# Mutational analysis of a minibinder against a streptococcal bacteriocin immunity protein

The target was a bacteriocin immunity protein from an unclassified Streptococcus.

Target sequence: MMNYEKMITDVLNDPEVKQNQQLHTLFSKSLSRYLKNHDRTEIAYLVNDISYYLILNNYIAPKIVLDFATKTQKELHRLRGLGSALDMLATSILGFVIKEKVK

Starting binder sequence: PSEATRAVLEFDSKVQKAGGKEEARDLLIELRAILARQFLEARERDDHEAMGEAGRAAVTTHSLIKVLEQ

Predicted structure:
């Protein structure tokens, strides 16, 4: 069970996020809206805004922000076909990681 | 299947045929760019479901790139 209030608060307290006004503002406005009604739609909007930020910044962002996006997107966008396809891709990549370690 | 799902499946096939870790990484970088384009196109038409799909796929692909770079 996701505790979005805690997760977003942890992001806001991260030193790298505190030094990034754009990301800090994005998360703090989302938290403010989320706390009013605990509507998960506010979290979906936040995640889409993070995706946009990542594209504009060549996927360079504080680790805590990337981790938040990964965990939250999986929870919010549970599409059977996409999930299975991503699992297949991850398994294929694991094959290359395993081959390297067996050497 | 969604546009993001089709792109992921297509690139999974390519990754399975890759000759090594560096080729697999380059394929994932290409896939991430395709998914980013899908996200931006969905954003232009205000399609939040398609944005979520492309965004999830792109972030997951990025995570797999980082796994290969470790």
């Amino acid at each position: 069970m996701m505790n979005y209030e805690k997760m977003i608060t942890d992001v806001l307290n991260d030193p790298e996020v505190k030094q990034n006004q754009q990301l800090h503002t994005l998360f703090s406005k989302s938290l403010s809206r989320y706390l009013k009604n605990h509507d998960r739609t506010e979290i979906a909007y936040l995640v889409n805004d993070i995706s946009y930020y990542l594209i504009l910044n060549n996927y360079i962002a504080p680790k805590i922000v990337l981790d938040f996006a990964t965990k939250t997107q999986k929870e919010l966008h549970r599409l059977r076909g996409l999930g299975s396809a991503l699992d297949m891709l991850a398994t294929s990549i694991l094959g290359f990681v395993i081959k390297e370690k067996v050497k | 299947p969604s546009e993001a799902t089709r792109a992921v499946l297509e690139f999974d096939s390519k990754v399975q045929k890759a000759g090594g870790k560096e080729e697999a990484r380059d394929l994932l970088i290409e896939l991430r760019a395709i998914l980013a384009r899908q996200f931006l196109e969905a954003r232009e038409r205000d399609d939040h479901e398609a944005m979520g799909e492309a965004g999830r796929a792109a972030v997951t692909t990025h995570s797999l790139i980082k796994v290969l770079e470790q």

All structures and effects on binding described here were inferred by computation, and none was measured.

1. The predicted effect of p.Arg43Ile was strongly negative, and the starting design remained the baseline. Both side chains, in the binder's second helix, packed against target Tyr52. However, binder Phe39 lost target Asn48 and binder His48 lost target Tyr45, suggesting that the short, branched isoleucine supported the neighbouring interface less well than the long arginine.

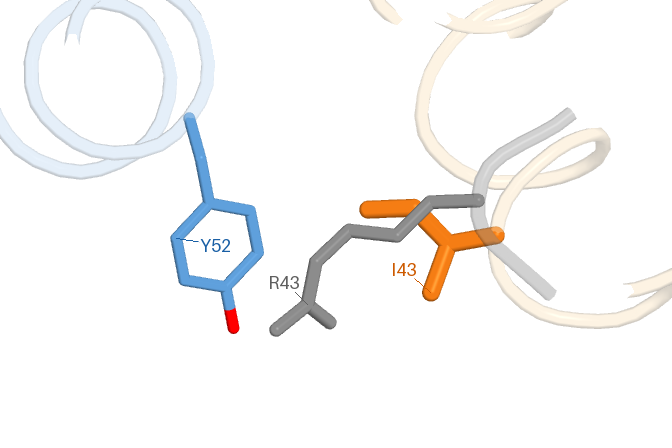
The p.Arg43Ile site beside target Tyr52, with the old side chain in gray, the new one in orange and target residues in blue. Here and below, any dashes link polar atoms that lie close in one sampled model; the text counts only contacts that most of the models share.

2. The mutation p.Asp12Asn was expected to enhance affinity and was carried into the baseline. Like aspartate, asparagine in the first helix packed against target Met88 and Leu89 and hydrogen-bonded to Ser92. That serine gained a hydrogen bond from binder Gln16 while losing contact with binder Val15. A neutral amide probably cost less to bury beside these hydrophobic residues than a charged carboxylate.

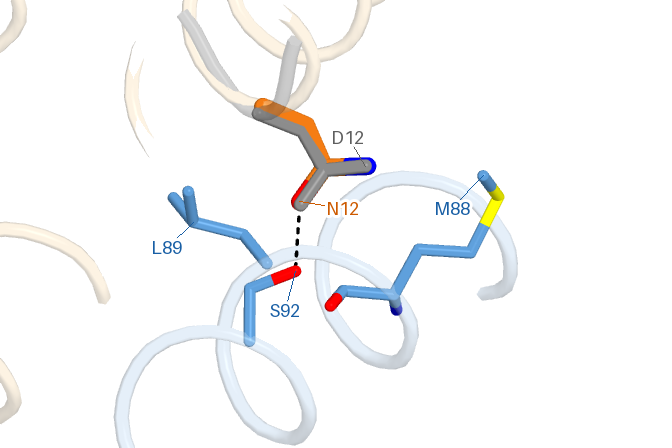
The p.Asp12Asn site with target Met88, Leu89 and Ser92.

3. Predicted binding was essentially unchanged by p.Lys21Arg, which was not retained. Lysine in the second helix lay against target Glu100, and arginine reached Phe96 as well. Both offered a long, positively charged side chain near the glutamate, and the extra reach apparently added little.

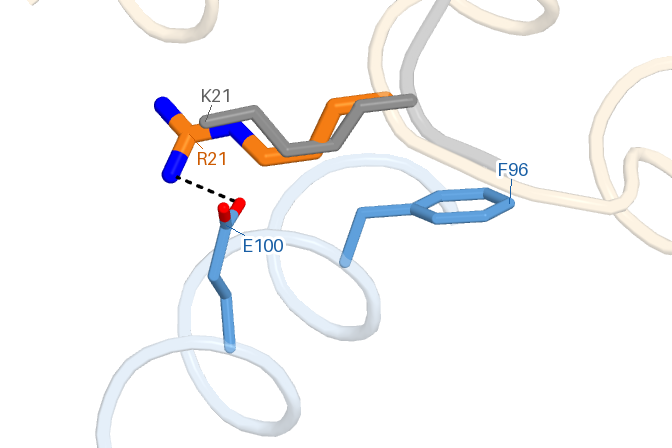
The p.Lys21Arg site with target Phe96 and Glu100.

4. With p.Phe39Met, the modelled interface deteriorated sharply, so the baseline stood. The phenylalanine, in the second helix, had covered target Asn48, Ser51, Tyr52 and Ile55, whereas methionine touched only the last two. New contacts from binder Val59 to target Ser51 and Leu54 did not compensate. A flexible hydrophobic chain seemed a poor substitute for a broad, rigid ring.

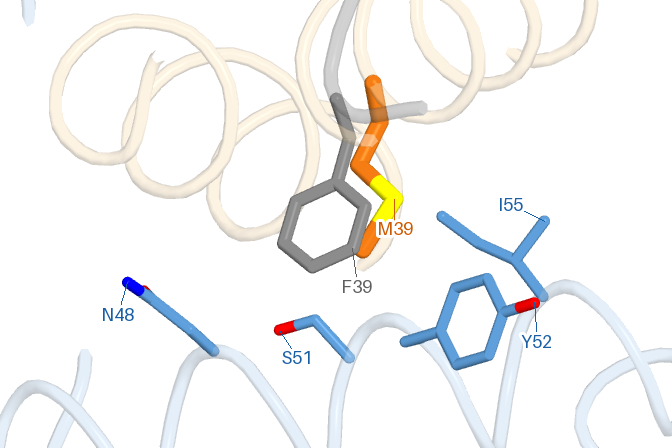
The p.Phe39Met site with target Asn48, Ser51, Tyr52 and Ile55.

5. The calculation strongly disfavored p.Phe39Lys, and the mutant was discarded. Lysine made no stable contact with the target patch that the ring had covered, and binder Met51 also came away from target Asn48. A charged amine would be costly to bury against Tyr52 and Ile55, which may explain the disengagement.

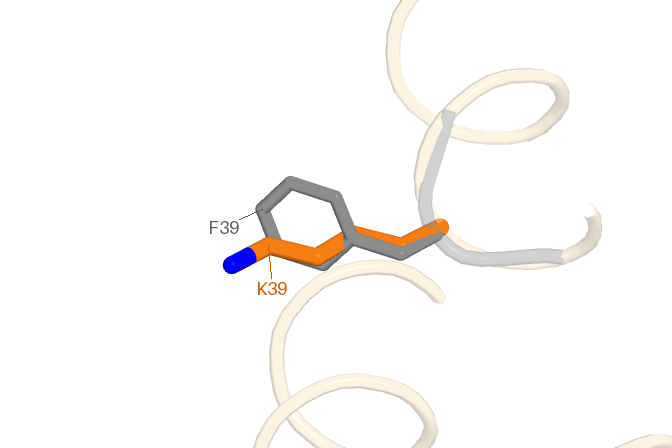
The p.Phe39Lys site, with the old binder superposed on the new pose and no target residue near enough to be drawn.

6. The mutation p.Val8Glu had no appreciable predicted effect and was not kept. In the first helix, glutamate preserved valine's packing on target Ala85 and Leu86, but not on Leu89. Binder Thr5 lost target Leu82, and binder Gln16 lost its bond to target Ser92. Gains in the third helix, including backbone hydrogen bonds from binder His48 and Gly52 to target Asn48, may have offset these losses.

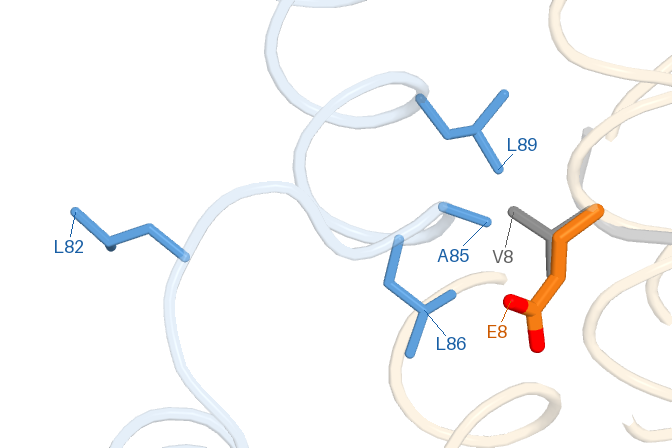
The p.Val8Glu site with target Leu82, Ala85, Leu86 and Leu89.

7. For p.Leu40Gly, predicted binding was about the same, and the baseline kept leucine. Removing this second-helix side chain abolished its packing on target Tyr52, while binder Arg43 gained a hydrogen bond to that tyrosine. The leucine contact therefore appeared dispensable, or at least replaceable by its neighbour.

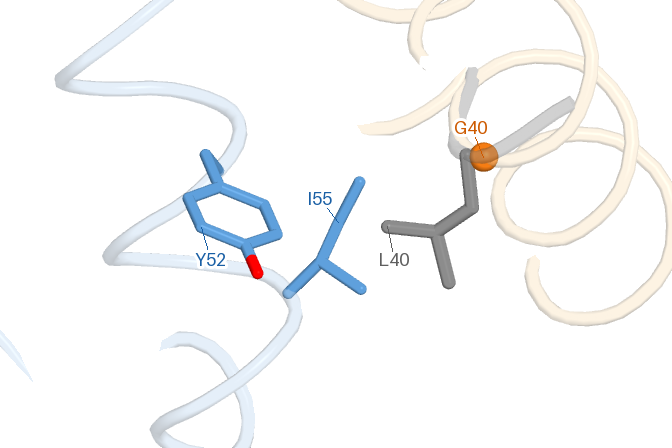
The p.Leu40Gly site with target Tyr52 and Ile55.

8. The mutation p.Ala36Thr was expected to reduce affinity substantially and was rejected. Threonine in the second helix kept alanine's contact with target Ile55 and added a hydrogen bond to target Tyr59, but binder Phe39, one turn away, lost target Asn48. The branched, polar side chain may have crowded a site suited to a methyl group, outweighing the new bond.

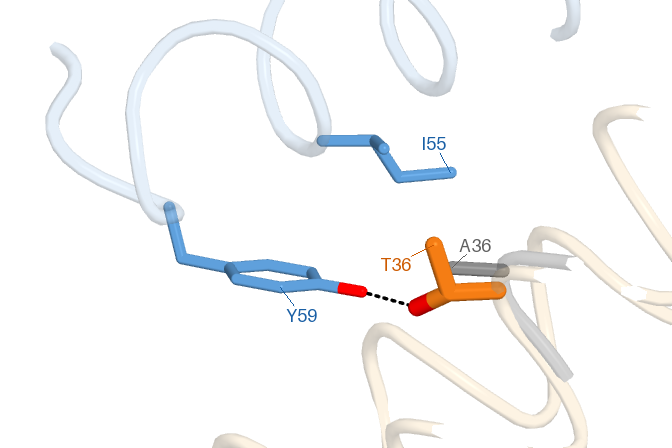
The p.Ala36Thr site with target Ile55 and Tyr59.

9. Predicted binding was weaker with p.Phe39Tyr, so phenylalanine stayed. Tyrosine still packed on target Ser51, Tyr52 and Ile55, but exchanged packing on Asn48 for a hydrogen bond to its backbone. Binder His48 lost target Tyr45. Keeping the ring probably made the penalty smaller than with methionine or lysine, although the hydroxyl seemed awkward to accommodate.

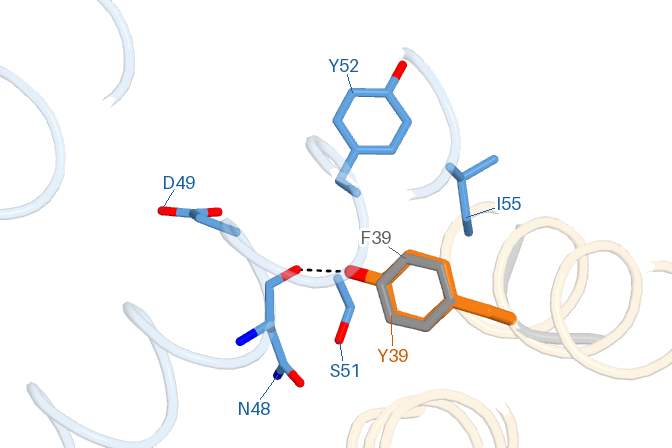
The p.Phe39Tyr site with target Asn48, Asp49, Ser51, Tyr52 and Ile55.

10. The mutation p.Gly55Ala had a large negative predicted effect and was not carried forward. Both residues, in the third helix, only grazed target Ser51 and Gln73, and binder Phe39 lost target Asn48 in the mutant. These contacts explained little, but the helix may have approached the target too closely to admit even a methyl group.

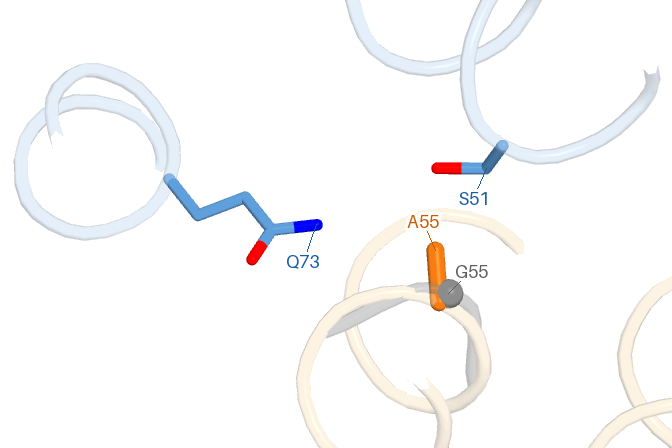
The p.Gly55Ala site with target Ser51 and Gln73.

11. The modelled interface deteriorated with p.Met51Ala, leaving the baseline as it was. Methionine in the third helix had rested on target Asn48, which alanine scarcely reached, and binder His48 lost target Tyr45. A new salt bridge between binder Arg43 and target Asp49 evidently did not make up for the missing packing.

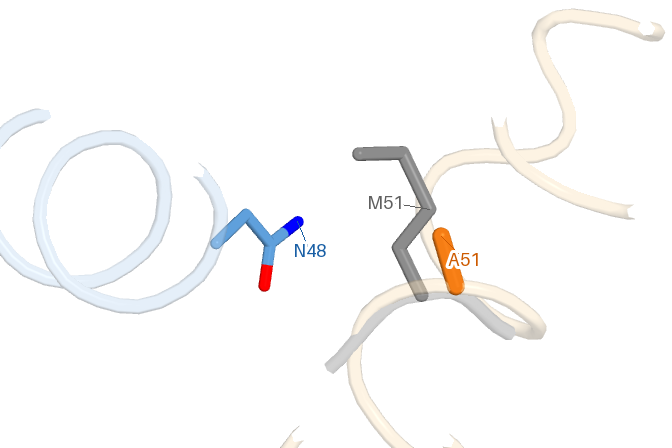
The p.Met51Ala site with target Asn48.

12. Predicted binding was much weaker with p.Gly55Ser, and glycine was retained. Serine formed hydrogen bonds to target Ser51 and Gln73, which glycine had only brushed, and no contact was lost elsewhere. The contacts alone thus did not account for the result. As with alanine, a shortage of space was a plausible cause.

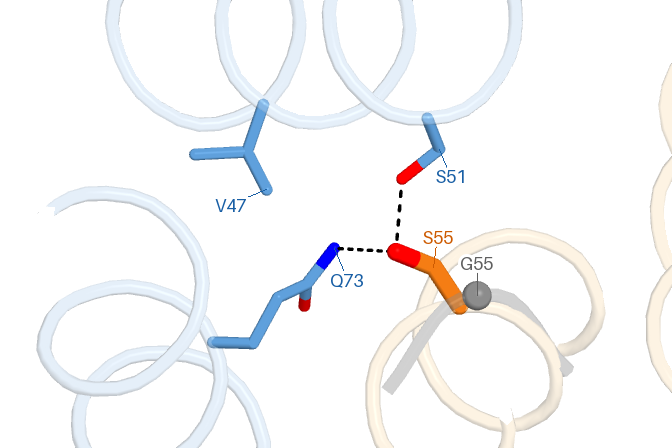
The p.Gly55Ser site with target Val47, Ser51 and Gln73.

13. The mutation p.Gly55Trp was heavily disfavored by the calculation and was set aside. In place of glycine's marginal contacts, tryptophan hydrogen-bonded to target Ser51 and packed on Ser51, Leu54, Ala69, Thr70 and Gln73, while binder Phe39 lost target Asn48. Small, polar and bulky replacements had all fared poorly, suggesting that the absence of a side chain let the helix seat properly.

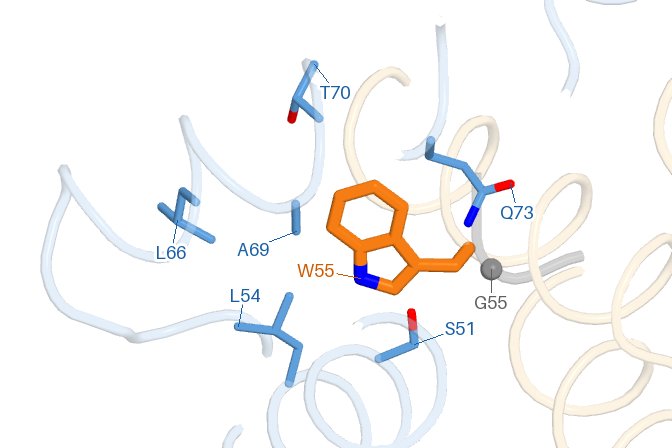
The p.Gly55Trp site with target Ser51, Leu54, Leu66, Ala69, Thr70 and Gln73.

14. The predicted effect of p.Leu40Met was neutral, and the baseline was unaltered. Methionine kept leucine's contact with target Tyr52 and extended to Ile55. Since neither removing this side chain nor lengthening it mattered much, binder position 40 appeared to be a tolerant site.

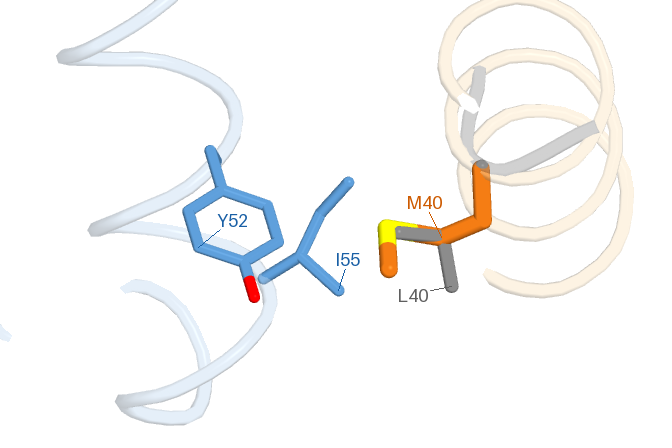
The p.Leu40Met site with target Tyr52 and Ile55.

15. The mutation p.Met51Ile was expected to reduce affinity and was dropped. Isoleucine still packed on target Asn48, but binder Phe39 lost that residue and binder His48 lost target Tyr45. Taken with the alanine mutant, this suggested that methionine's long, unbranched shape mattered beyond its hydrophobicity.

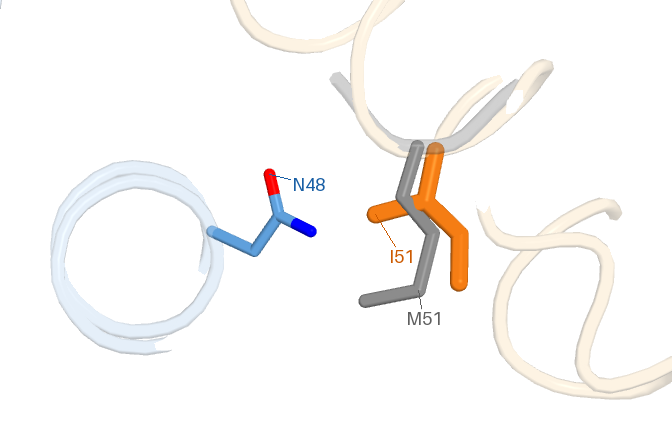
The p.Met51Ile site with target Asn48.

16. The calculation favored p.Thr61Ser, which joined p.Asp12Asn in the baseline. Neither residue at this third-helix position made more than glancing contact with target Leu89. The gains lay elsewhere: binder Val15 packed on target Ser92, binder Arg56 packed on target Leu82, and binder His48 formed a backbone hydrogen bond to target Asn48. Removing a methyl group may have let the helices settle differently, so the benefit was probably indirect.

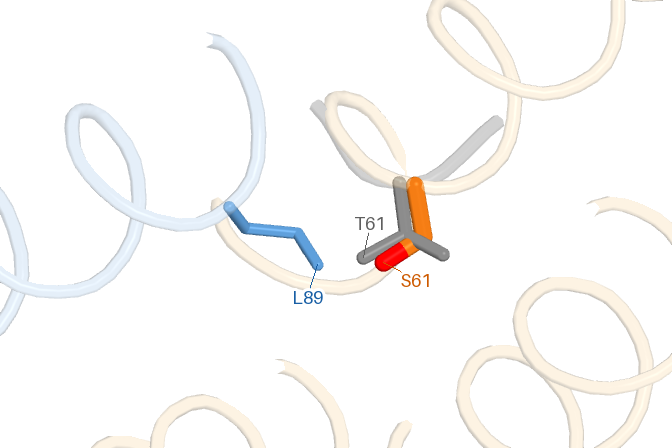
The p.Thr61Ser site with target Leu89.

17. The modelled interface was neither better nor worse with p.His48Gln, and histidine was kept. Glutamine in the third helix preserved both the packing on target Tyr45 and the backbone hydrogen bond to target Asn48, and made a further bond to that asparagine. The added bond may have gained little over hydrogen bonding to water.

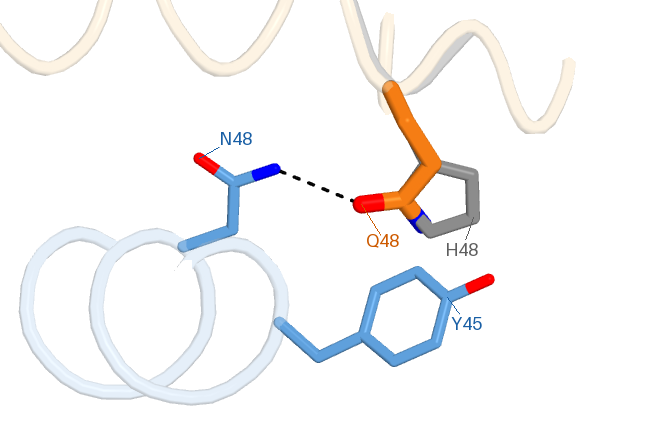
The p.His48Gln site with target Tyr45 and Asn48.

18. The mutation p.Phe39Ser was expected to reduce affinity greatly and was not adopted. In this baseline the ring packed on target Ser51, Tyr52 and Ile55, whereas serine only skimmed Ile55. Binder His48 lost target Tyr45 and Asn48, and binder Arg56 shifted from the backbone of target His77 towards Val47 and Asn48. This rearrangement supported the view that the ring anchored the surrounding interface.

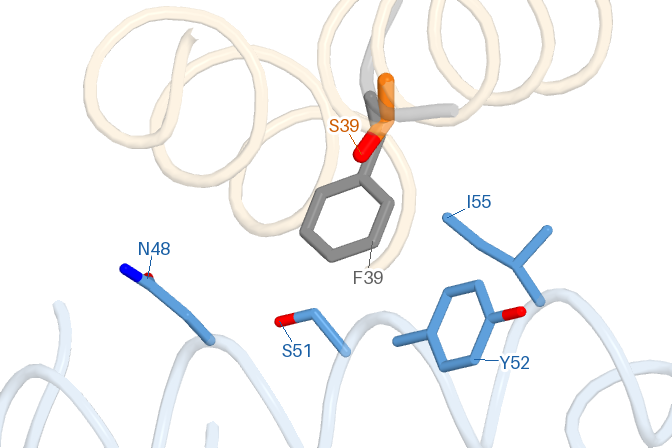
The p.Phe39Ser site with target Asn48, Ser51, Tyr52 and Ile55.

19. Predicted binding was stronger with p.Val59Leu, and the mutant became the baseline. Valine in the third helix had packed on target Gln73, whereas leucine reached target Leu54, Tyr59, Ala69 and Thr70. The longer side chain probably filled this largely hydrophobic pocket better, outweighing the loss of contact between binder Arg56 and target Leu82. Leucine also generally suits a helix better than valine.

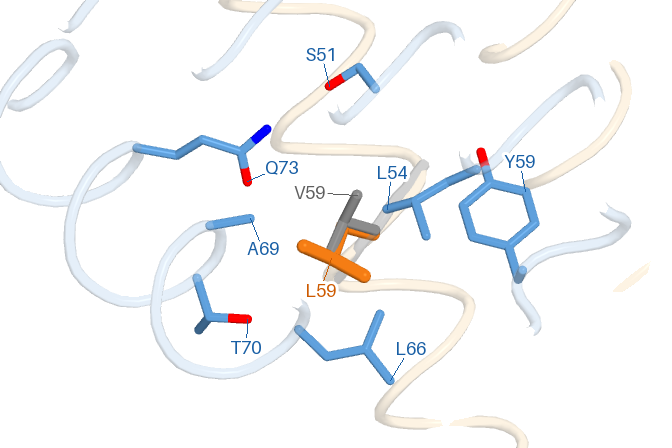
The p.Val59Leu site with target Ser51, Leu54, Tyr59, Leu66, Ala69, Thr70 and Gln73.

The best design was p.Asp12Asn/p.Thr61Ser/p.Val59Leu. Its interface was modelled with confidence, and its predicted binding was much stronger than that of the starting design.

Final binder sequence: PSEATRAVLEFNSKVQKAGGKEEARDLLIELRAILARQFLEARERDDHEAMGEAGRAALTSHSLIKVLEQ

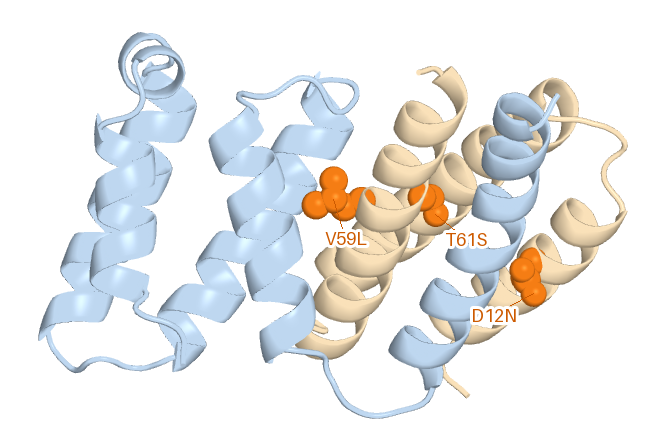
The final complex, with the target in pale blue, the binder in pale orange and side chains that differ from the start as orange spheres.

Around target Asn48, Ser51, Tyr52 and Ile55, the predictions favored phenylalanine at binder position 39, supported by a small alanine at 36, a long arginine at 43 and an unbranched methionine at 51. In the third helix, they favored glycine at 55, serine over threonine at 61, and leucine at 59 to fill the pocket formed by target Leu54, Tyr59, Ala69 and Thr70. Beside target Met88, Leu89 and Ser92, a neutral amide at binder position 12 was preferred to a carboxylate. Binder Leu28, Leu64 and Leu68 covered the hydrophobic surface around target Leu89 and Ile93, although their importance was not tested. Binder positions 8, 21, 40 and 48 tolerated the substitutions tried.

The calculations argued against replacing the binder's Phe39, adding a side chain at 55, or placing β-branched residues at 36, 43 or 51. New hydrogen bonds at 36, 39 and 55 did not rescue those mutants. Overall, the predictions favored a close steric fit, with hydrophobic bulk added only where the target left room for it.